Designing a minibinder against a plant methionine sulfoxide reductase

The target is a peptide methionine sulfoxide reductase from green plants, an enzyme that repairs oxidized methionine in proteins. The binding site spans helices and loops, mixing aromatic side chains with a few charged ones.

Target sequence: MASNDRQNQKSVNPALEPDLDSPADPGLELAQFAAGCFWSVELAFQRVQGVVKTEVGYSQGQVHDPNYKLVCTGSTNHAEVVRVHFDPKVCPYTTLLDVFWGKHDPTTLNRQGGDIGTQYRSGIYYYNETQAKLARDSLEAKQKEMKVKIVTEILPAKTFYRAEEYHQQYLEKGGRNGSKQSAAKGCNDPIRCYG

The starting design, a helical minibinder of 85 residues: MSEYEREFARREAEFRELKREFERAEAARPPDYARLMRLSRRLIAVALALFNMSEDPGYLHDWGRYYQRFKVVLREAAEARRARQ

Co-folded model of the target and the binder:
């Protein structure tokens, strides 16, 4: 006999829960960012000394267990995100923030270039209060450089839905045209997201 | 070359031409909303077909892009009609 509160959904939406995942290895930390199409954003972080692993995925929306096609409709309110496993002794979180601010336009609400939708919004999703403070300080500093209001959201990291394997390291693997883009640490070649 | 490969090449060429037509229609002043809506629908359909044939997520990204463009064009077309009242 099933209990009267089993099988059906609990009162809590799994998508809104904190991200409780652990880093790949002891001594690493997690960081999470949204800055438009996650293919180019991932490659930018792959090139950072002290970043050990990256994963692309979906987060900050309301739909449990999404897939790429559903996210592409804009109906889930999920952002395309990159989760970064980094060694803070080699790569302080502030270095990751510098990469974040340097790689996209943070002034276009729910849009990045020609990519329109809430999935392409700008966001910093923190794992602790130290990250939250550093993120807010970095926004304040970046705003002083920009004439237009920054629309980046700063929120706690929530459940991370790992995107399908064909999305992981997409540009390093060759992307659409098979032309691999280097993930070598320190590489500063222009990133070509769509070919 | 297999029949599958020939069909993929035909659809890919169609997709490239449709993208060029869409860019021209976007640049038109005043906007040709009827043409933009037709091109968007065709781009959506061809992008999905190319994804289904290749499973390359780049075509699914293209599908999502033109799906969003279609929604924007619909809204702008409706706004333009009301502005003439």

Every structure and outcome here is a computer prediction, and none has been measured.

The binder starts out leaning mostly on its third helix. Its Pro57 and His61 sit among the target's aromatic residues, including Trp39, Tyr166 and Tyr194, while its Leu60, Trp63 and Tyr67 cover the target helix running from Tyr68 to Thr73. The target's Ile116 and Arg176 meet the binder from loops. Each trial alters the working design, meaning the best binder so far.

Trial 1 makes D56Q+R65K+Q68A, and predicted affinity decreases sharply. Binder Asp56 had hydrogen bonded to target Tyr170, and binder Gln68 to the backbone of target Cys72 and Thr73, while Arg65 only grazed the target. Alanine cannot make those side-chain bonds, but the variant has no reliable placement, so the cause is uncertain.

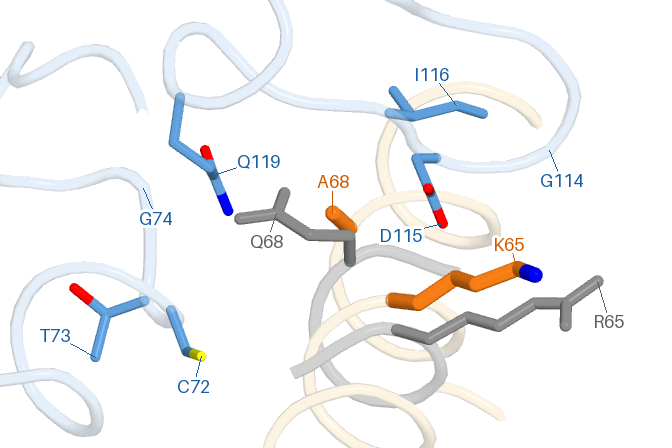
Q68A and R65K near target Cys72, Thr73 and Gly114, with old side chains in gray, new ones in orange and target residues in blue. Dashes in these pictures mark polar contacts in a single prediction; the discussion ignores those that don't recur across predictions.

Trial 2, D56L+R69N+K71E, is expected to give a much weaker binder. Besides Asp56, it replaces the binder's Arg69, which rested on target Ile116, and Lys71, which bonded to the backbone of target Thr73. Glutamate cannot donate a hydrogen bond as lysine does, though without a trustworthy complex that is only a possible explanation.

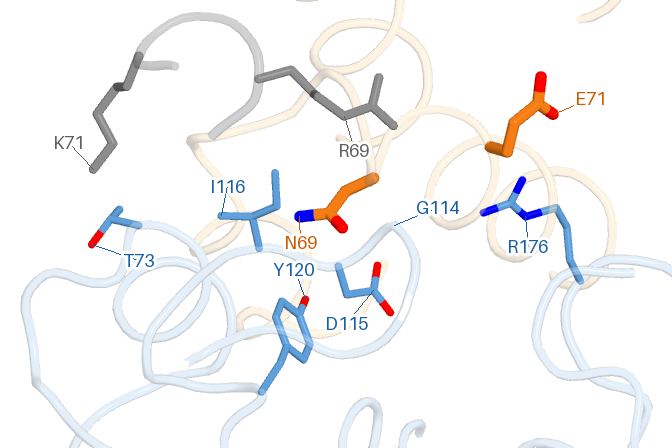
R69N and K71E, overlaid on the working design's pose, near target Thr73 and Ile116.

With E55K+D56Y+D62E in trial 3, the modelled interaction gets far weaker. The binder's Asp56 had lain against target Arg176, and its Asp62 formed a salt bridge with that arginine. Its Glu55 made little contact. No convincing binding mode emerges, perhaps because this stretch loses negative charge near a positive target residue.

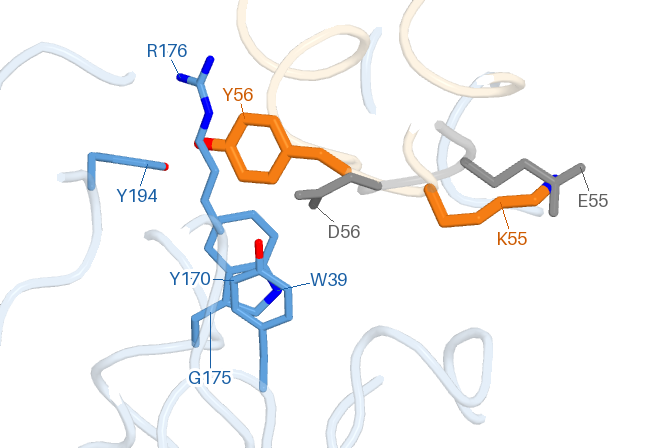
D56Y and E55K beside target Tyr170 and Arg176.

Trial 4 introduces E55F+L60F+Y67G and is predicted to diminish binding greatly. Binder Leu60 had fitted against target Tyr68 and Lys69, and binder Tyr67 against target Thr73. Phenylalanine may crowd the first spot, while glycine empties the second and tends to loosen helices. The new contacts cannot be read with confidence.

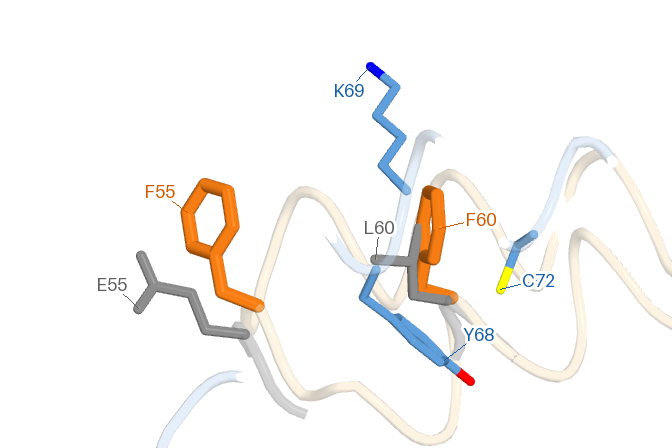
L60F and E55F with target Tyr68, Lys69 and Cys72.

In trial 5, L48I+Q68R, predicted affinity decreases steeply. Binder Leu48 only brushed target Lys69, so suspicion falls on exchanging the hydrogen-bonded Gln68 for a long, charged arginine. However, the variant's position is unresolved and neither change is tested alone. The starting sequence remains the working design.

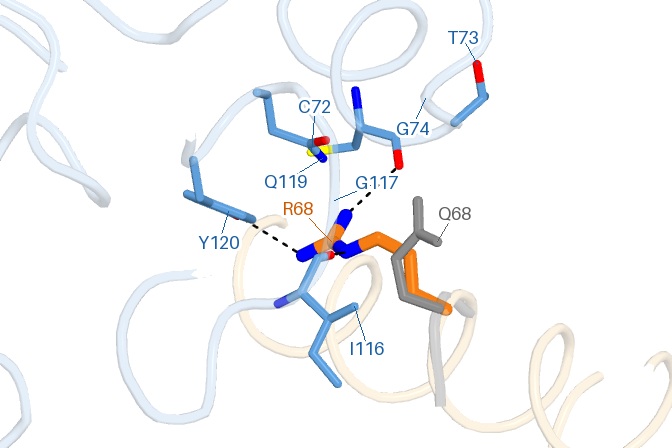
Q68R among target Cys72, Thr73, Ile116 and Gln119.

Trial 6 makes G58F+R65V and is predicted to boost binding. Binder Gly58 offered only a backbone hydrogen bond to target Arg176, whereas phenylalanine packs against both that arginine and target Tyr194. Binder Val65 stays at the fringe. The ring plausibly helps by covering surface that glycine left bare, although other contacts shift too: target Arg176 trades its salt bridge from binder Asp62 to Glu12, and no longer lies near the binder's positive Lys19. Both changes enter the working design.

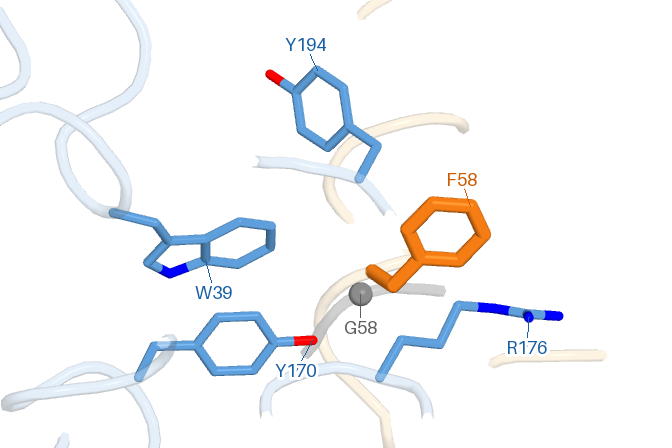
G58F beside target Trp39, Arg176 and Tyr194.

Trial 7 brings L48D+H61Y, and the modelled interaction gets stronger. Where leucine hardly reached target Lys69, binder Asp48 forms a salt bridge with it. Binder Tyr61 keeps histidine's packing against target Trp39 and Tyr194 and its hydrogen bond to target Asp115, but gives up target Cys37 and Tyr120. The new charge pair, the larger ring or both may be responsible, evidently outweighing losses such as the bond from binder Asp56 to target Tyr170. The pair is carried forward.

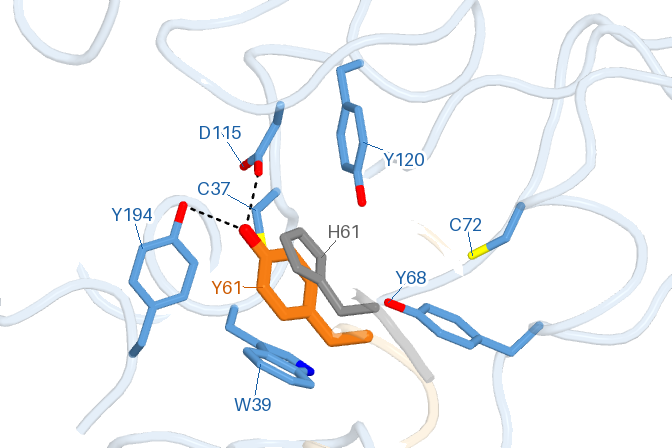
H61Y surrounded by target Trp39, Asp115, Tyr120 and Tyr194.

With F51W+V65R+Q68M in trial 8, predicted affinity increases. Binder Trp51 lies against target Tyr166, which phenylalanine only skimmed. Binder Met68 loses glutamine's hydrogen bond to target Cys72 but stays on target Ile116, a natural partner for a nonpolar side chain. The binder's restored Arg65 has no lasting contact. Better hydrophobic packing is a reasonable reading, and the glutamine's bond appears dispensable in this setting. All three changes are kept.

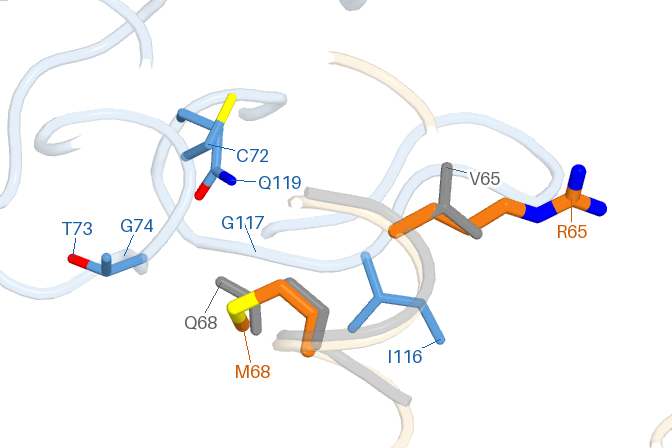
Q68M and V65R with target Cys72, Thr73 and Ile116.

Trial 9, A27R+A28E, leaves predicted affinity essentially unchanged. These positions, at the end of the binder's first helix and in the following loop, make no steady contact with the target before or after. The working design stays as it is.

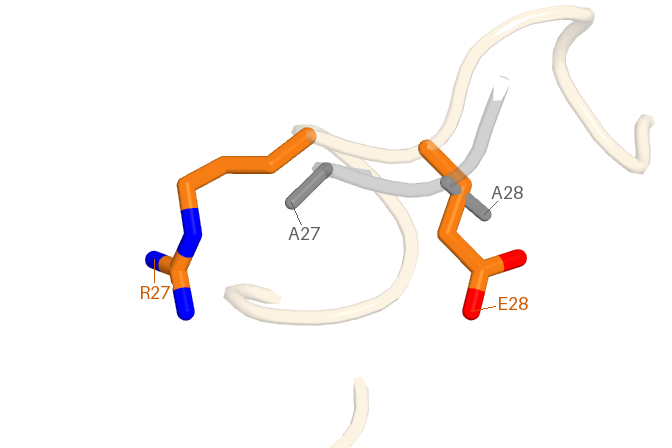
A27R and A28E, with no target residue near enough to draw.

Trial 10 makes E21Q+R81A and is expected to bind about as well as the working design. The positions lie on the binder's first and third helices, off the interface, which probably explains why removing their charges matters little. Neither change is kept.

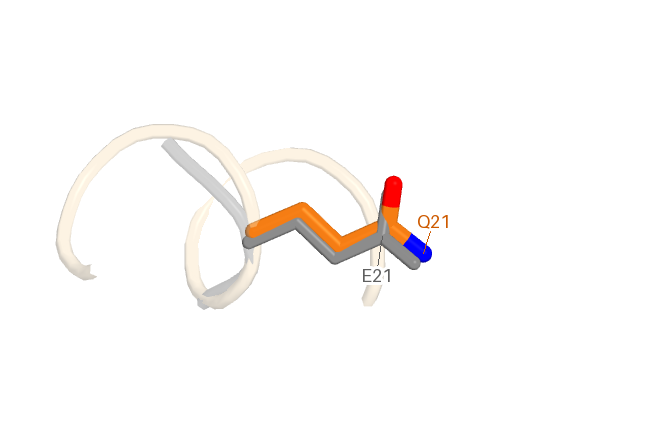
E21Q, with no target residue within drawing range.

In trial 11, D56N+F58D, the modelled interaction gets weaker. Binder Phe58 had been packing against target Trp39, Arg176 and Tyr194. Aspartate instead makes a salt bridge with that arginine and hydrogen bonds to target Tyr166 and Tyr170, and binder Asn56 also bonds to target Tyr166. Meanwhile, binder Trp51, Pro57 and Tyr61 each lose packing against a target tyrosine. Polar groups must shed water to pair up, so the new bonds may not repay the lost packing. The variant is set aside.

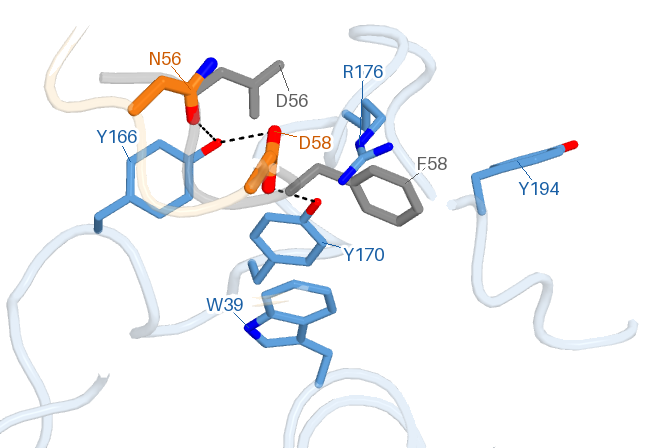
F58D and D56N near target Tyr166, Tyr170 and Arg176.

Trial 12 tests D48L+F58G+M68Q, which is predicted to diminish binding. All three positions return to their starting residues, removing the salt bridge to target Lys69, the ring against target Trp39 and Tyr194, and the methionine on target Ile116. Binder Gln68 regains its bonds to the target backbone and binder Asp62 its bridge to target Arg176, apparently without making up the difference. The working design keeps its three residues, though this result cannot rank them.

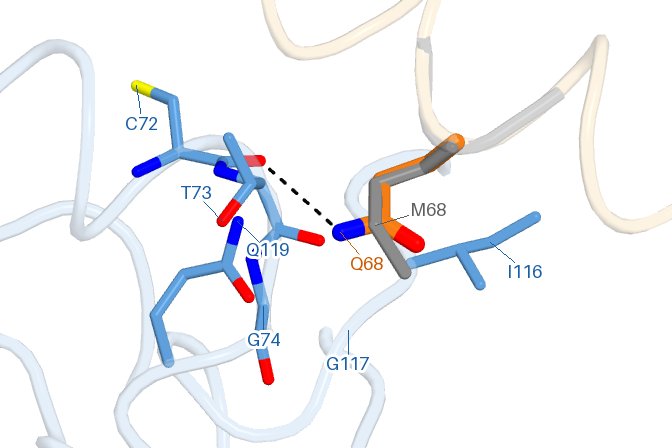
M68Q beside target Cys72, Thr73 and Ile116.

With R35Y+K71R in trial 13, the modelled interaction holds about steady. Binder position 35 stays out of contact, and Arg71 makes the same hydrogen bond to the backbone of target Thr73 that lysine did, suggesting that either donor serves. Binder Arg69 settles onto target Ile116 with no evident benefit, and the changes are not adopted.

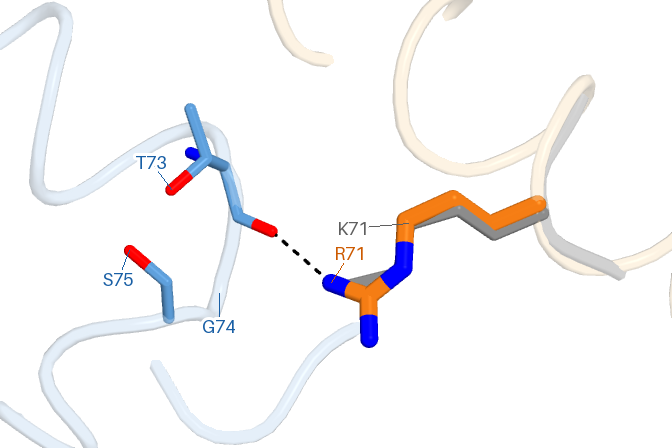
K71R next to target Thr73, Gly74 and Ser75.

Trial 14 introduces E12P+D48V+D56P, and predicted affinity decreases sharply. Valine cannot keep the salt bridge to target Lys69. Binder Glu12 and Asp56 touched the target only lightly, but proline could disrupt the first helix and constrain the loop leading into the third. No dependable complex is available to separate these possibilities, and the variant is dropped.

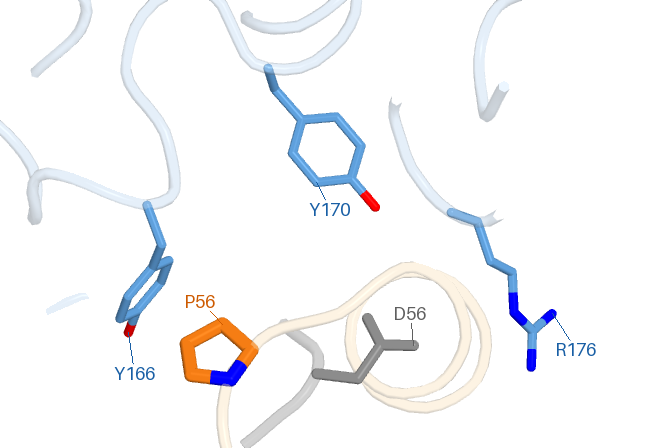
D56P, overlaid on the working design's pose, near target Tyr166, Tyr170 and Arg176.

The trial 15 variant, D56Y+Y59Q+L60E, is expected to be a far weaker binder. Of the replaced binder residues, only Leu60 was firmly engaged, against target Tyr68 and Lys69. Glutamate might look like a partner for that lysine, but it sacrifices a nonpolar surface. The binding mode is uncertain, and the other two changes could also be at fault. None is kept.

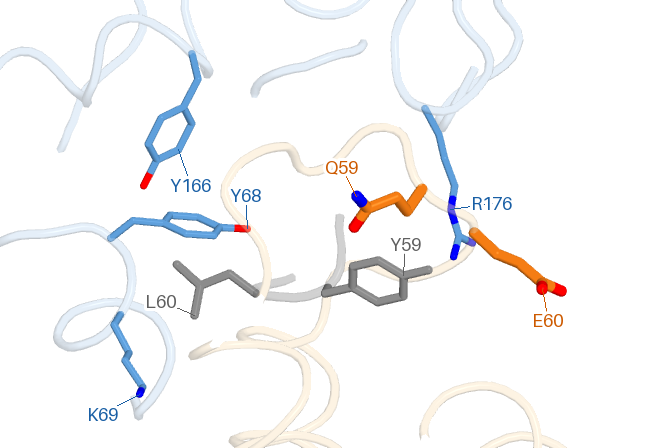
L60E and Y59Q, overlaid on the working design's pose, with target Tyr68, Lys69 and Arg176.

Trial 16 makes Y61W+R69Q+V72M, and predicted affinity decreases. Binder Trp61 retains contact with target Trp39 and Asp115, but loses the packing and hydrogen bond that tyrosine has with target Tyr194 in the working design. Binder position 69 gives up only glancing contacts, and Met72 gains one with target Ile116. Tryptophan may be too bulky for its spot, though it is not tested alone. The changes are discarded.

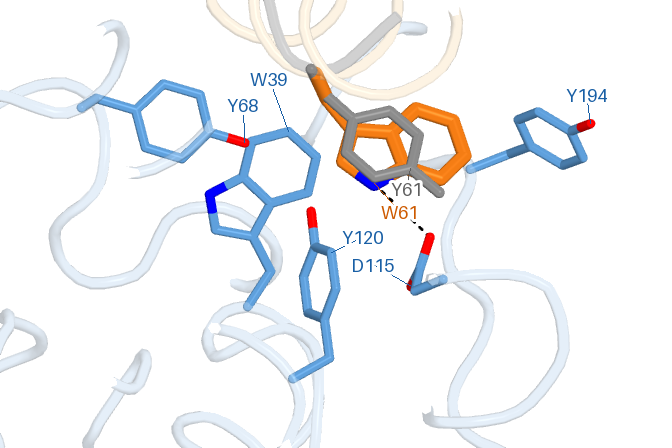
Y61W among target Trp39, Asp115 and Tyr194.

The best design overall comes from trial 8. It carries L48D+F51W+G58F+H61Y+Q68M, has a confidently modelled interface, and is expected to be a much stronger binder than the start.

Final sequence: MSEYEREFARREAEFRELKREFERAEAARPPDYARLMRLSRRLIAVADALWNMSEDPFYLYDWGRYYMRFKVVLREAAEARRARQ

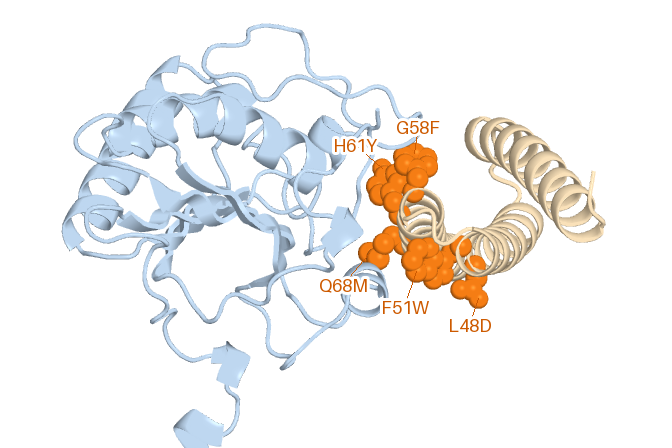
The final complex, with the target in pale blue, the binder in pale orange and side chains that differ from the start as orange spheres.

Against this target, the predictions favor aromatic packing supported by a few well-placed polar groups. The binder's Phe58 and Tyr61 cover target Trp39 and Tyr194, with the binder's tyrosine also bonding to target Asp115. A large ring at binder position 51 reaches target Tyr166, an acid at 48 pairs with target Lys69, and a flexible nonpolar side chain at 68 meets target Ile116. These residues arrived in groups, so their individual shares are unknown. The binder's Pro57, Leu60, Trp63 and Tyr67 supply the remaining packing, and lysine or arginine at 71 bonds to the target backbone.

The predictions disfavor combinations that strip the ring from binder position 58 or 67, enlarge 61 to tryptophan, replace Leu60 or put arginine at 68. Binder Asp56 also deserves caution: it is never changed alone, but every variant replacing it has lower predicted affinity. The changes made only away from the interface have little effect, and extra hydrogen bonds appear to be a poor trade when they cost aromatic packing.